# A nanobody against a MerR family regulator

A tyrosine on one of the target's helices was the landmark of this site, with side chains from all three CDRs of the starting nanobody (VHH) gathered around it. The target was a bacterial MerR family transcriptional regulator. All structures and changes in binding described here were predicted, and none was measured.

Target sequence: MPGVDGGTGSADAPHIPDKMFYKISDAVSIAGVEAHVLRYWETEFDELRPRKSQSGRRQYSRQDIENILEIKSLLYEEGFSISGAKKRLQKRKGVADGRDALIETLRHTKKGLKEILAILEV

Starting nanobody: QVQLQESGGGLVQPGGSLRLSCAASGSIFSINFMGWYRQTPGNQRELVATILNKGTTYYADSLKGRFTISRENAENTVYLQMNSLKPEDTAIYYCKYEYFTSRGGLLGYWGQGTQVTVSS

Predicted structure:
Amino acid sequence: MPGVDGGTGSADAPHIPDKMFYKISDAVSIAGVEAHVLRYWETEFDELRPRKSQSGRRQYSRQDIENILEIKSLLYEEGFSISGAKKRLQKRKGVADGRDALIETLRHTKKGLKEILAILEV
Amino acid sequence: QVQLQESGGGLVQPGGSLRLSCAASGSIFSINFMGWYRQTPGNQRELVATILNKGTTYYADSLKGRFTISRENAENTVYLQMNSLKPEDTAIYYCKYEYFTSRGGLLGYWGQGTQVTVSS
């Protein structure tokens, strides 16, 4: 029987191993972000609050890893500032209603289109 | 855009101490780390310690208690005090300046490195 799951072959989506919790070294390996940067992000992003083990070592949940990957994308790929990324994550977690999220998406799209138009006019 | 001037390396006997310094000049960024990595032949550079401009410090676990990082923001200078030095601390020590751009990405500048040799 042919499989119906073709899998996503995207090289942009890192694989997250199935684990109950993740050490900071796991997060470094998965996200490609050094430990001191992750520890700094914990001070800036409320969404990133790993628990600590009995020995005091960080325990990231799968959601924490997904949040790390989203923060990385916002900062490195989408060009948000730290403050912009903080606001974007808060809005996604339902702090604002869906209308505000749509408006922000449309404003971002409009900005990108204006930048493209400026390039073509030169 | 950022230039780094390292000093303080050299030859020291086991059990001795050295203080490395690194001064940054050029563009100054509001959120930055200054710190030290070290490298032995045939190996990748490894973090020794780094310090955020707001004062939070980060150390490699194996070096806690022997090494202390500190920083003078007015002079954009970072210091690494290395005590109880061992032959395995022999390496090239590189200063690194890391910063978040206005677009959020993290970029870094490396110093040219300073040799630390711990040998009798």

Residues are numbered sequentially along each chain, without an antibody numbering scheme. Each round made replacements in the incumbent, the best design up to that point, and was judged against it.

## CDR2 and the CDR3 backbone

Round 1 made the replacement Leu52→Val in CDR2, where the leucine packed on target Tyr40. The predicted effect on binding was neutral, and the incumbent stayed. Valine still reached Tyr40, but the pose shifted: binder Lys54 formed a salt bridge with target Glu44, and binder Tyr58 and Phe100 gained packing on Ala35 and Tyr76, respectively. The shorter side chain seemed tolerable, though the new contacts brought no net gain.

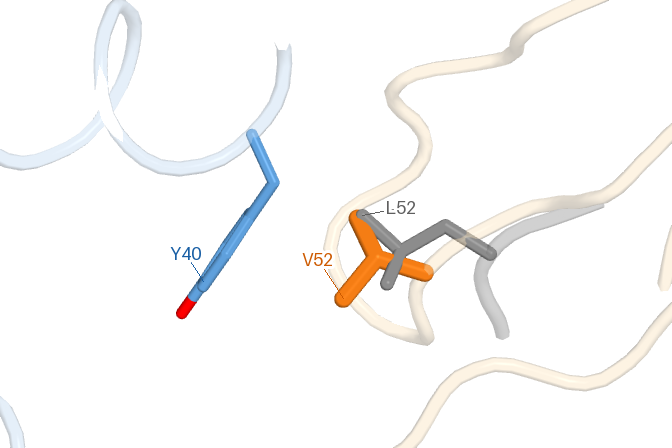
Leu52→Val beside target Tyr40, with the old side chain in gray, the new one in orange and the target in blue. Here and below, any dashes link polar atoms that lie close in one sampled model; some don't hold up in repeat predictions, and the text doesn't count them.

Round 2 tried Gly105→Leu in CDR3, where the glycine made a backbone-to-backbone hydrogen bond with target Leu75. The variant reduced predicted binding and was dropped. Leucine packed on target Tyr76, but the hydrogen bond was gone. Glycine permits close approaches and backbone angles that other residues resist, which may have been what that bond required.

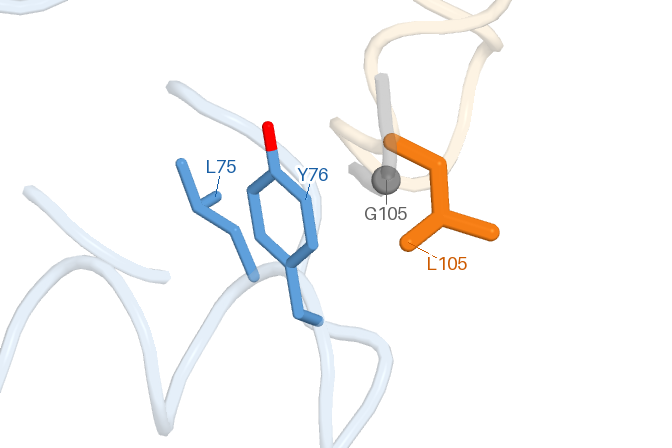
Gly105→Leu with target Leu75 and Tyr76.

Round 3 introduced Thr57→Gln in CDR2, at a residue that only grazed target Arg39. The model indicated improved binding, and this design became the incumbent. Glutamine made no steady contact with the target, so the contacts did not explain the gain.

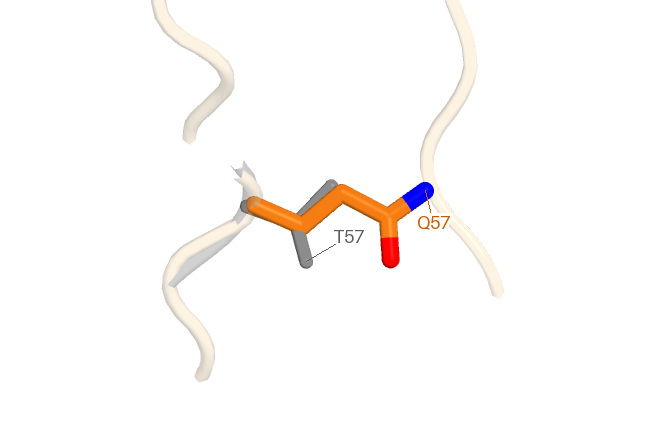
Thr57→Gln, with the old binder laid onto the new pose and no target residue close enough to be drawn.

## Around the His36–Tyr40 helix and in CDR3

Round 4 tested Tyr58→Val in CDR2, where the ring lay against target His36 and Arg39. Predicted affinity fell far below the incumbent's, and the variant was discarded. It had no reliable pose from which to read contacts. A tyrosine offers a broad, flat face to histidine and arginine side chains, and valine probably could not cover the same surface.

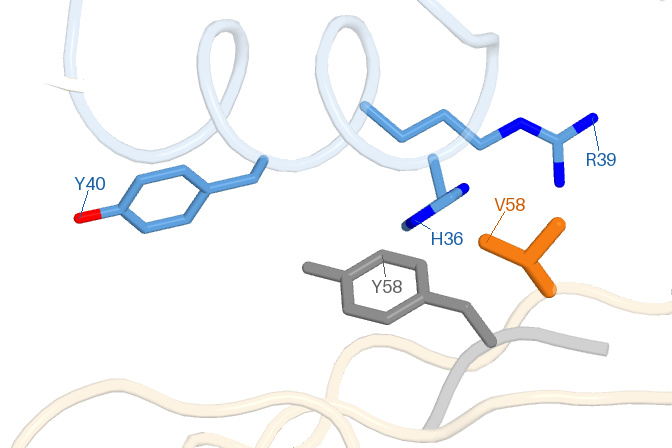
Tyr58→Val with target His36, Arg39 and Tyr40.

Round 5 combined Phe29→Ser in CDR1 with Gly105→Gln. The phenylalanine had no steady target contact, while the glycine held the backbone bond to target Leu75. The computed effect was a reduction in binding, so neither was kept. Ser29 also stayed clear of the target. Gln105 packed on Tyr76 and hydrogen-bonded to its backbone, binder Arg103 gained packing on Gly79, and binder Leu106 gained a backbone hydrogen bond to Tyr76. The Leu75 bond was again missing, a plausible cost, although Ser29 may have contributed.

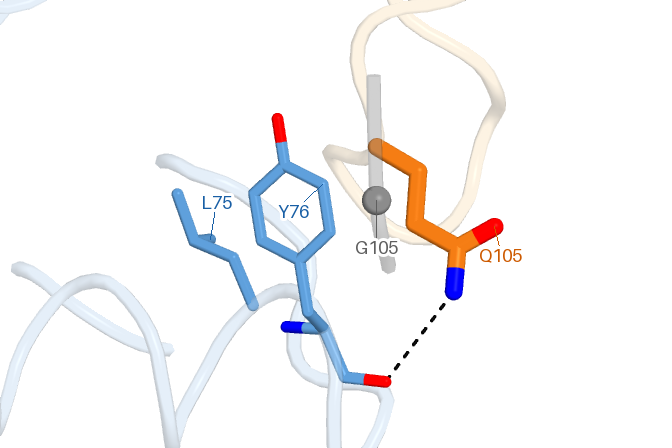
Gly105→Gln with target Leu75 and Tyr76.

Round 6 made Tyr58→Ile, replacing the ring that rested on target His36 and Arg39. This variant sharply reduced predicted binding and was set aside. As with valine, the model could not place the binder with confidence. A larger aliphatic group was no remedy, which suggested that the ring's shape or reach mattered more than hydrophobicity alone.

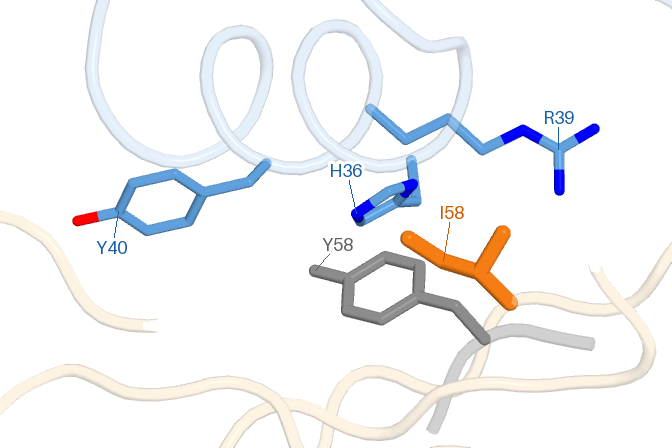
Tyr58→Ile with target His36, Arg39 and Tyr40.

Round 7 tried Phe33→Gln in CDR1, where the phenylalanine packed on target His36 and Tyr40. The model reported severely impaired binding, and Phe33 stayed. No dependable pose emerged. A flexible polar side chain was probably a poor substitute for a rigid ring lying against the target's own rings.

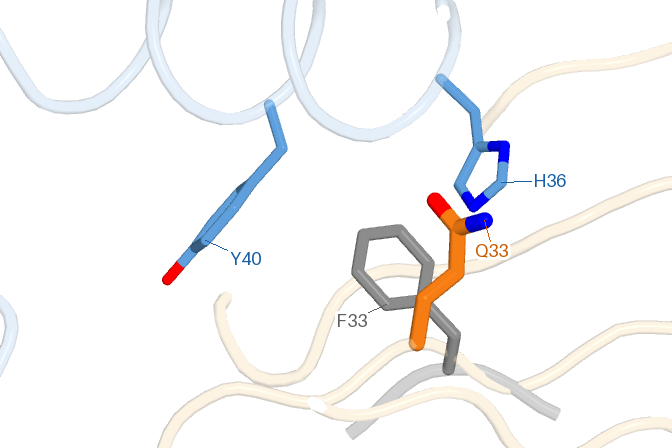
Phe33→Gln with target His36 and Tyr40.

Round 8 introduced Tyr99→Glu at a CDR3 position with no steady target contact. Computed affinity roughly matched the incumbent's, and the replacement was not adopted. Glutamate made no lasting contact either, consistent with a side chain that had little part in the interface.

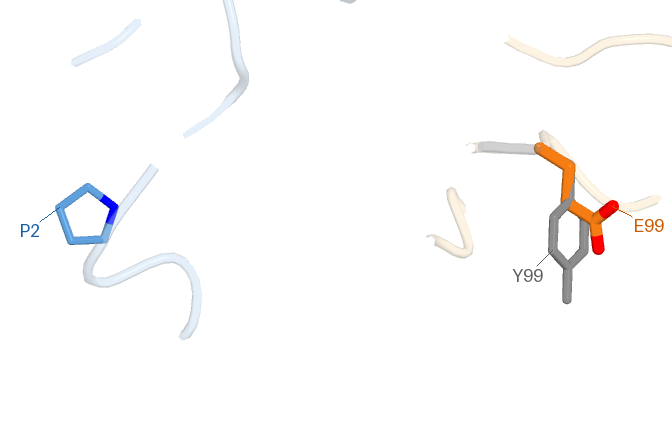
Tyr99→Glu with target Pro2.

Round 9 paired Tyr99→Phe with Phe100→Tyr in CDR3. Tyr99 had no steady target partner, whereas Phe100 packed on target Tyr40 and Ile82. The predicted effect on binding was an improvement, and both replacements entered the incumbent. Phe99 remained unengaged. Tyr100 kept the packing and added a hydrogen bond to target Trp41, while framework Leu47 of the binder gained packing on His36. The new hydroxyl was an attractive explanation, since it supplied a polar partner without sacrificing the ring, but neither replacement was tested alone.

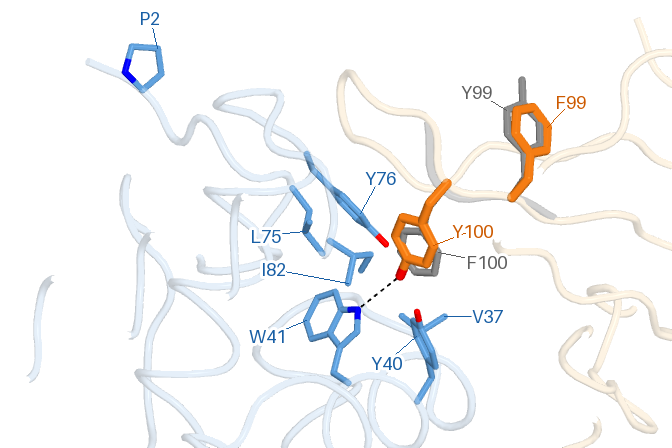
Phe100→Tyr and Tyr99→Phe with target residues including Tyr40, Trp41 and Ile82.

## CDR3 along the Leu75–Ser81 segment

Round 10 tested Gly105→Glu, at the glycine bonded to the backbone of target Leu75. The variant greatly reduced predicted binding and was dropped. Glutamate found no steady contact, the backbone bond disappeared, and binder Ile31 lost packing on target Ile82. Charge may have added to the penalty, but the loss shared with the uncharged replacements was the Leu75 bond.

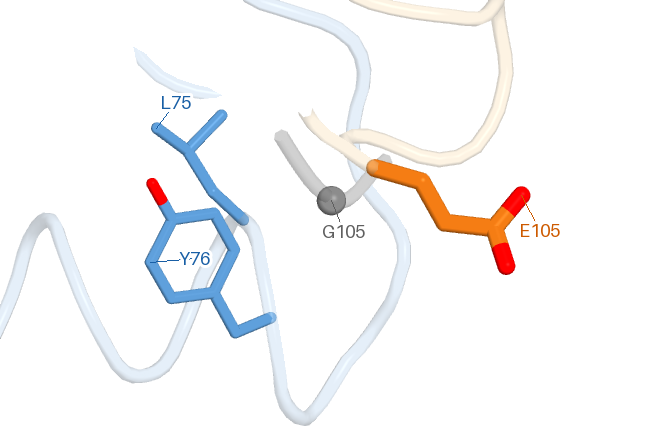
Gly105→Glu with target Leu75 and Tyr76.

Round 11 made Arg103→Lys in CDR3, where the arginine in this incumbent only brushed target Gly79 and Phe80. Modelled binding was essentially unaltered, and arginine was retained. Lysine lightly touched the same residues and Leu75. With such slight contact, one long, positive side chain apparently served as well as another.

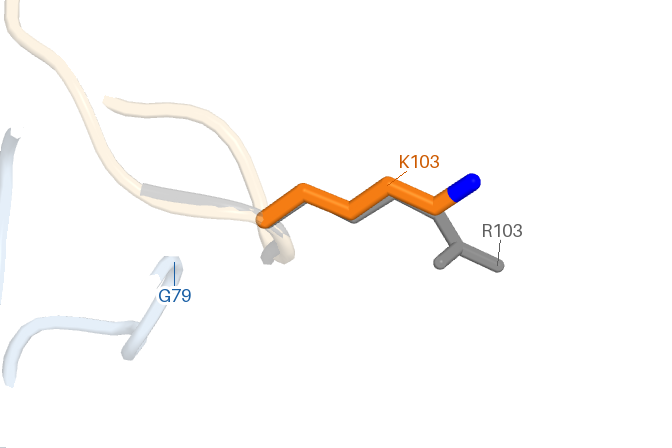
Arg103→Lys with target Gly79.

Round 12 tried Ser102→Gly in CDR3, where the serine made glancing contact with target Gly79, Phe80 and Ser81. Predicted affinity increased, and the variant became the incumbent. Gly102 itself only skimmed Ser81, but binder Gly104 gained a backbone-to-backbone hydrogen bond with Gly79, and Leu106 gained a backbone hydrogen bond to Tyr76. Binder Tyr58 lost packing on Tyr40. Removing the side chain probably let the loop settle more closely along the target's main chain.

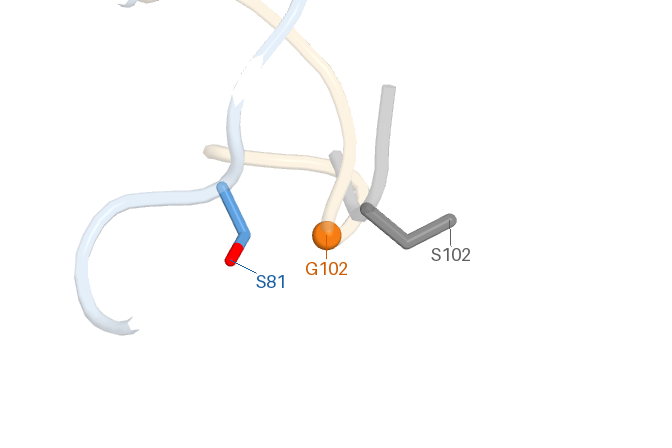
Ser102→Gly with target Ser81.

Round 13 combined Thr50→Leu in CDR2 with Gly105→Val. The threonine packed on target His36, and the glycine bonded to Leu75. The computed effect was a large reduction in binding, and both were discarded. In a shifted pose, Leu50 still packed on His36 and Val105 packed on Tyr76, but the backbone bonds from binder residues 104, 105 and 106 to Gly79, Leu75 and Tyr76 were lost. This fitted the other results at position 105, though the share due to Leu50 was unknown.

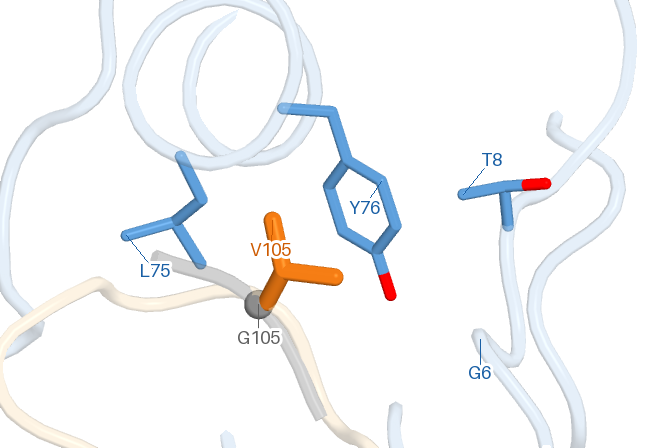
Gly105→Val with target Gly6, Thr8, Leu75 and Tyr76, the old binder laid onto the new pose.

Round 14 introduced Gly105→Arg alone, again at the partner of target Leu75. The variant cut predicted binding steeply and was not kept. Arginine made no steady contact, and the pose moved. Binder Asn32 gained a hydrogen bond to Tyr40, and Phe33 and Tyr58 gained packing on Val37 and Ala35, respectively. Meanwhile binder Ile31 left Tyr40, framework Tyr37 lost its hydrogen bond to target Glu34, and Glu98 moved away from that like-charged residue. Since both charges and neutral side chains had all fared worse at 105, the likeliest requirement was glycine itself.

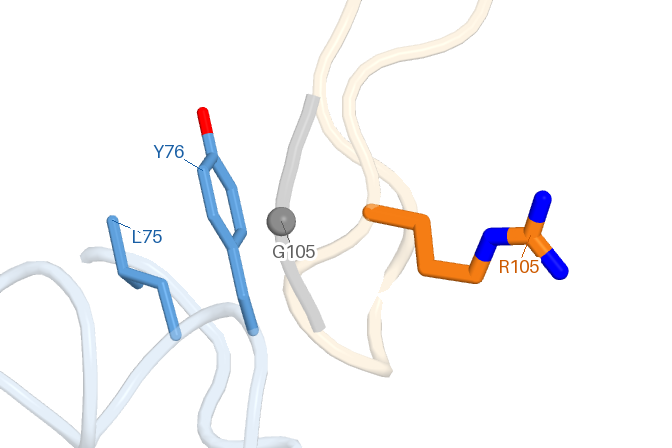
Gly105→Arg with target Leu75 and Tyr76.

Round 15 paired Glu98→Met with Gly104→Asn in CDR3. The glutamate hydrogen-bonded to target His36 while sitting near the negative Glu34, and the glycine made backbone bonds with Gly79 and Phe80. The model indicated heavily impaired binding, so the incumbent stood. The pose shifted, with Met98 packing on His36 and Asn104 only grazing Leu75. Binder Tyr58 gained packing on Ala35, and Leu106 lost its bond to Tyr76. Any relief of charge repulsion was apparently outweighed by lost hydrogen bonds, but the two replacements could not be judged separately.

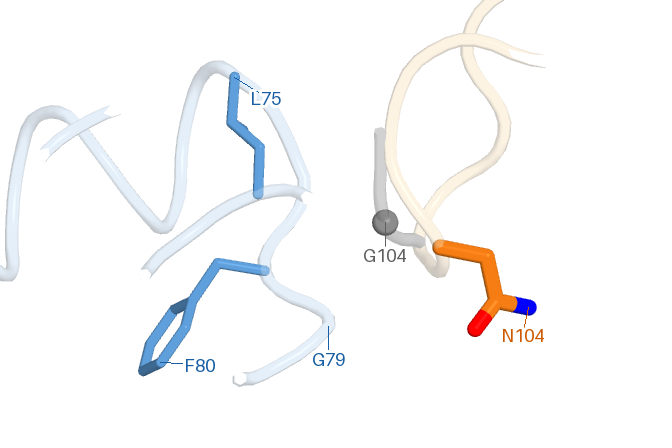
Gly104→Asn with target Leu75, Gly79 and Phe80.

## The assembled interface

The best design was that of round 12, carrying Thr57→Gln, Tyr99→Phe, Phe100→Tyr and Ser102→Gly. Its predicted binding was far better than that of the starting nanobody, and its interface was modelled with confidence.

Final nanobody: QVQLQESGGGLVQPGGSLRLSCAASGSIFSINFMGWYRQTPGNQRELVATILNKGTQYYADSLKGRFTISRENAENTVYLQMNSLKPEDTAIYYCKYEFYTGRGGLLGYWGQGTQVTVSS

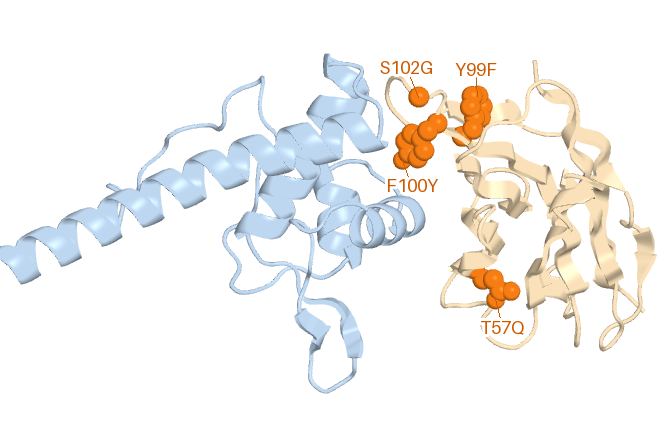
The whole final complex, with the target in pale blue, the binder in pale orange and the side chains that differ from the start as orange spheres.

## What the target wants

On the helix bearing target His36, Arg39 and Tyr40, the predictions favored aromatic partners: binder Phe33 against His36 and Tyr40, Tyr58 against His36 and Arg39, and Tyr100 against Tyr40 and Ile82, with a hydrogen bond to Trp41. Binder Ile31 and Leu52 added aliphatic packing on Tyr40, and valine also served at 52. Thr50 packed on His36, while binder Tyr37 and Glu98 hydrogen-bonded to Glu34 and His36, though none of these three was varied alone.

Along target Leu75, Tyr76, Gly79 and Phe80, the predictions favored backbone hydrogen bonds from a glycine-rich CDR3. Glycine was preferred at 102 and 105, and less certainly at 104. Positions 99 and 103 tolerated the replacements tried, and Gln57 helped for no visible reason. The changes to avoid were a small or branched aliphatic residue at 58, glutamine in place of the ring at 33, and every side chain tried at 105, even those that gained contact with Tyr76.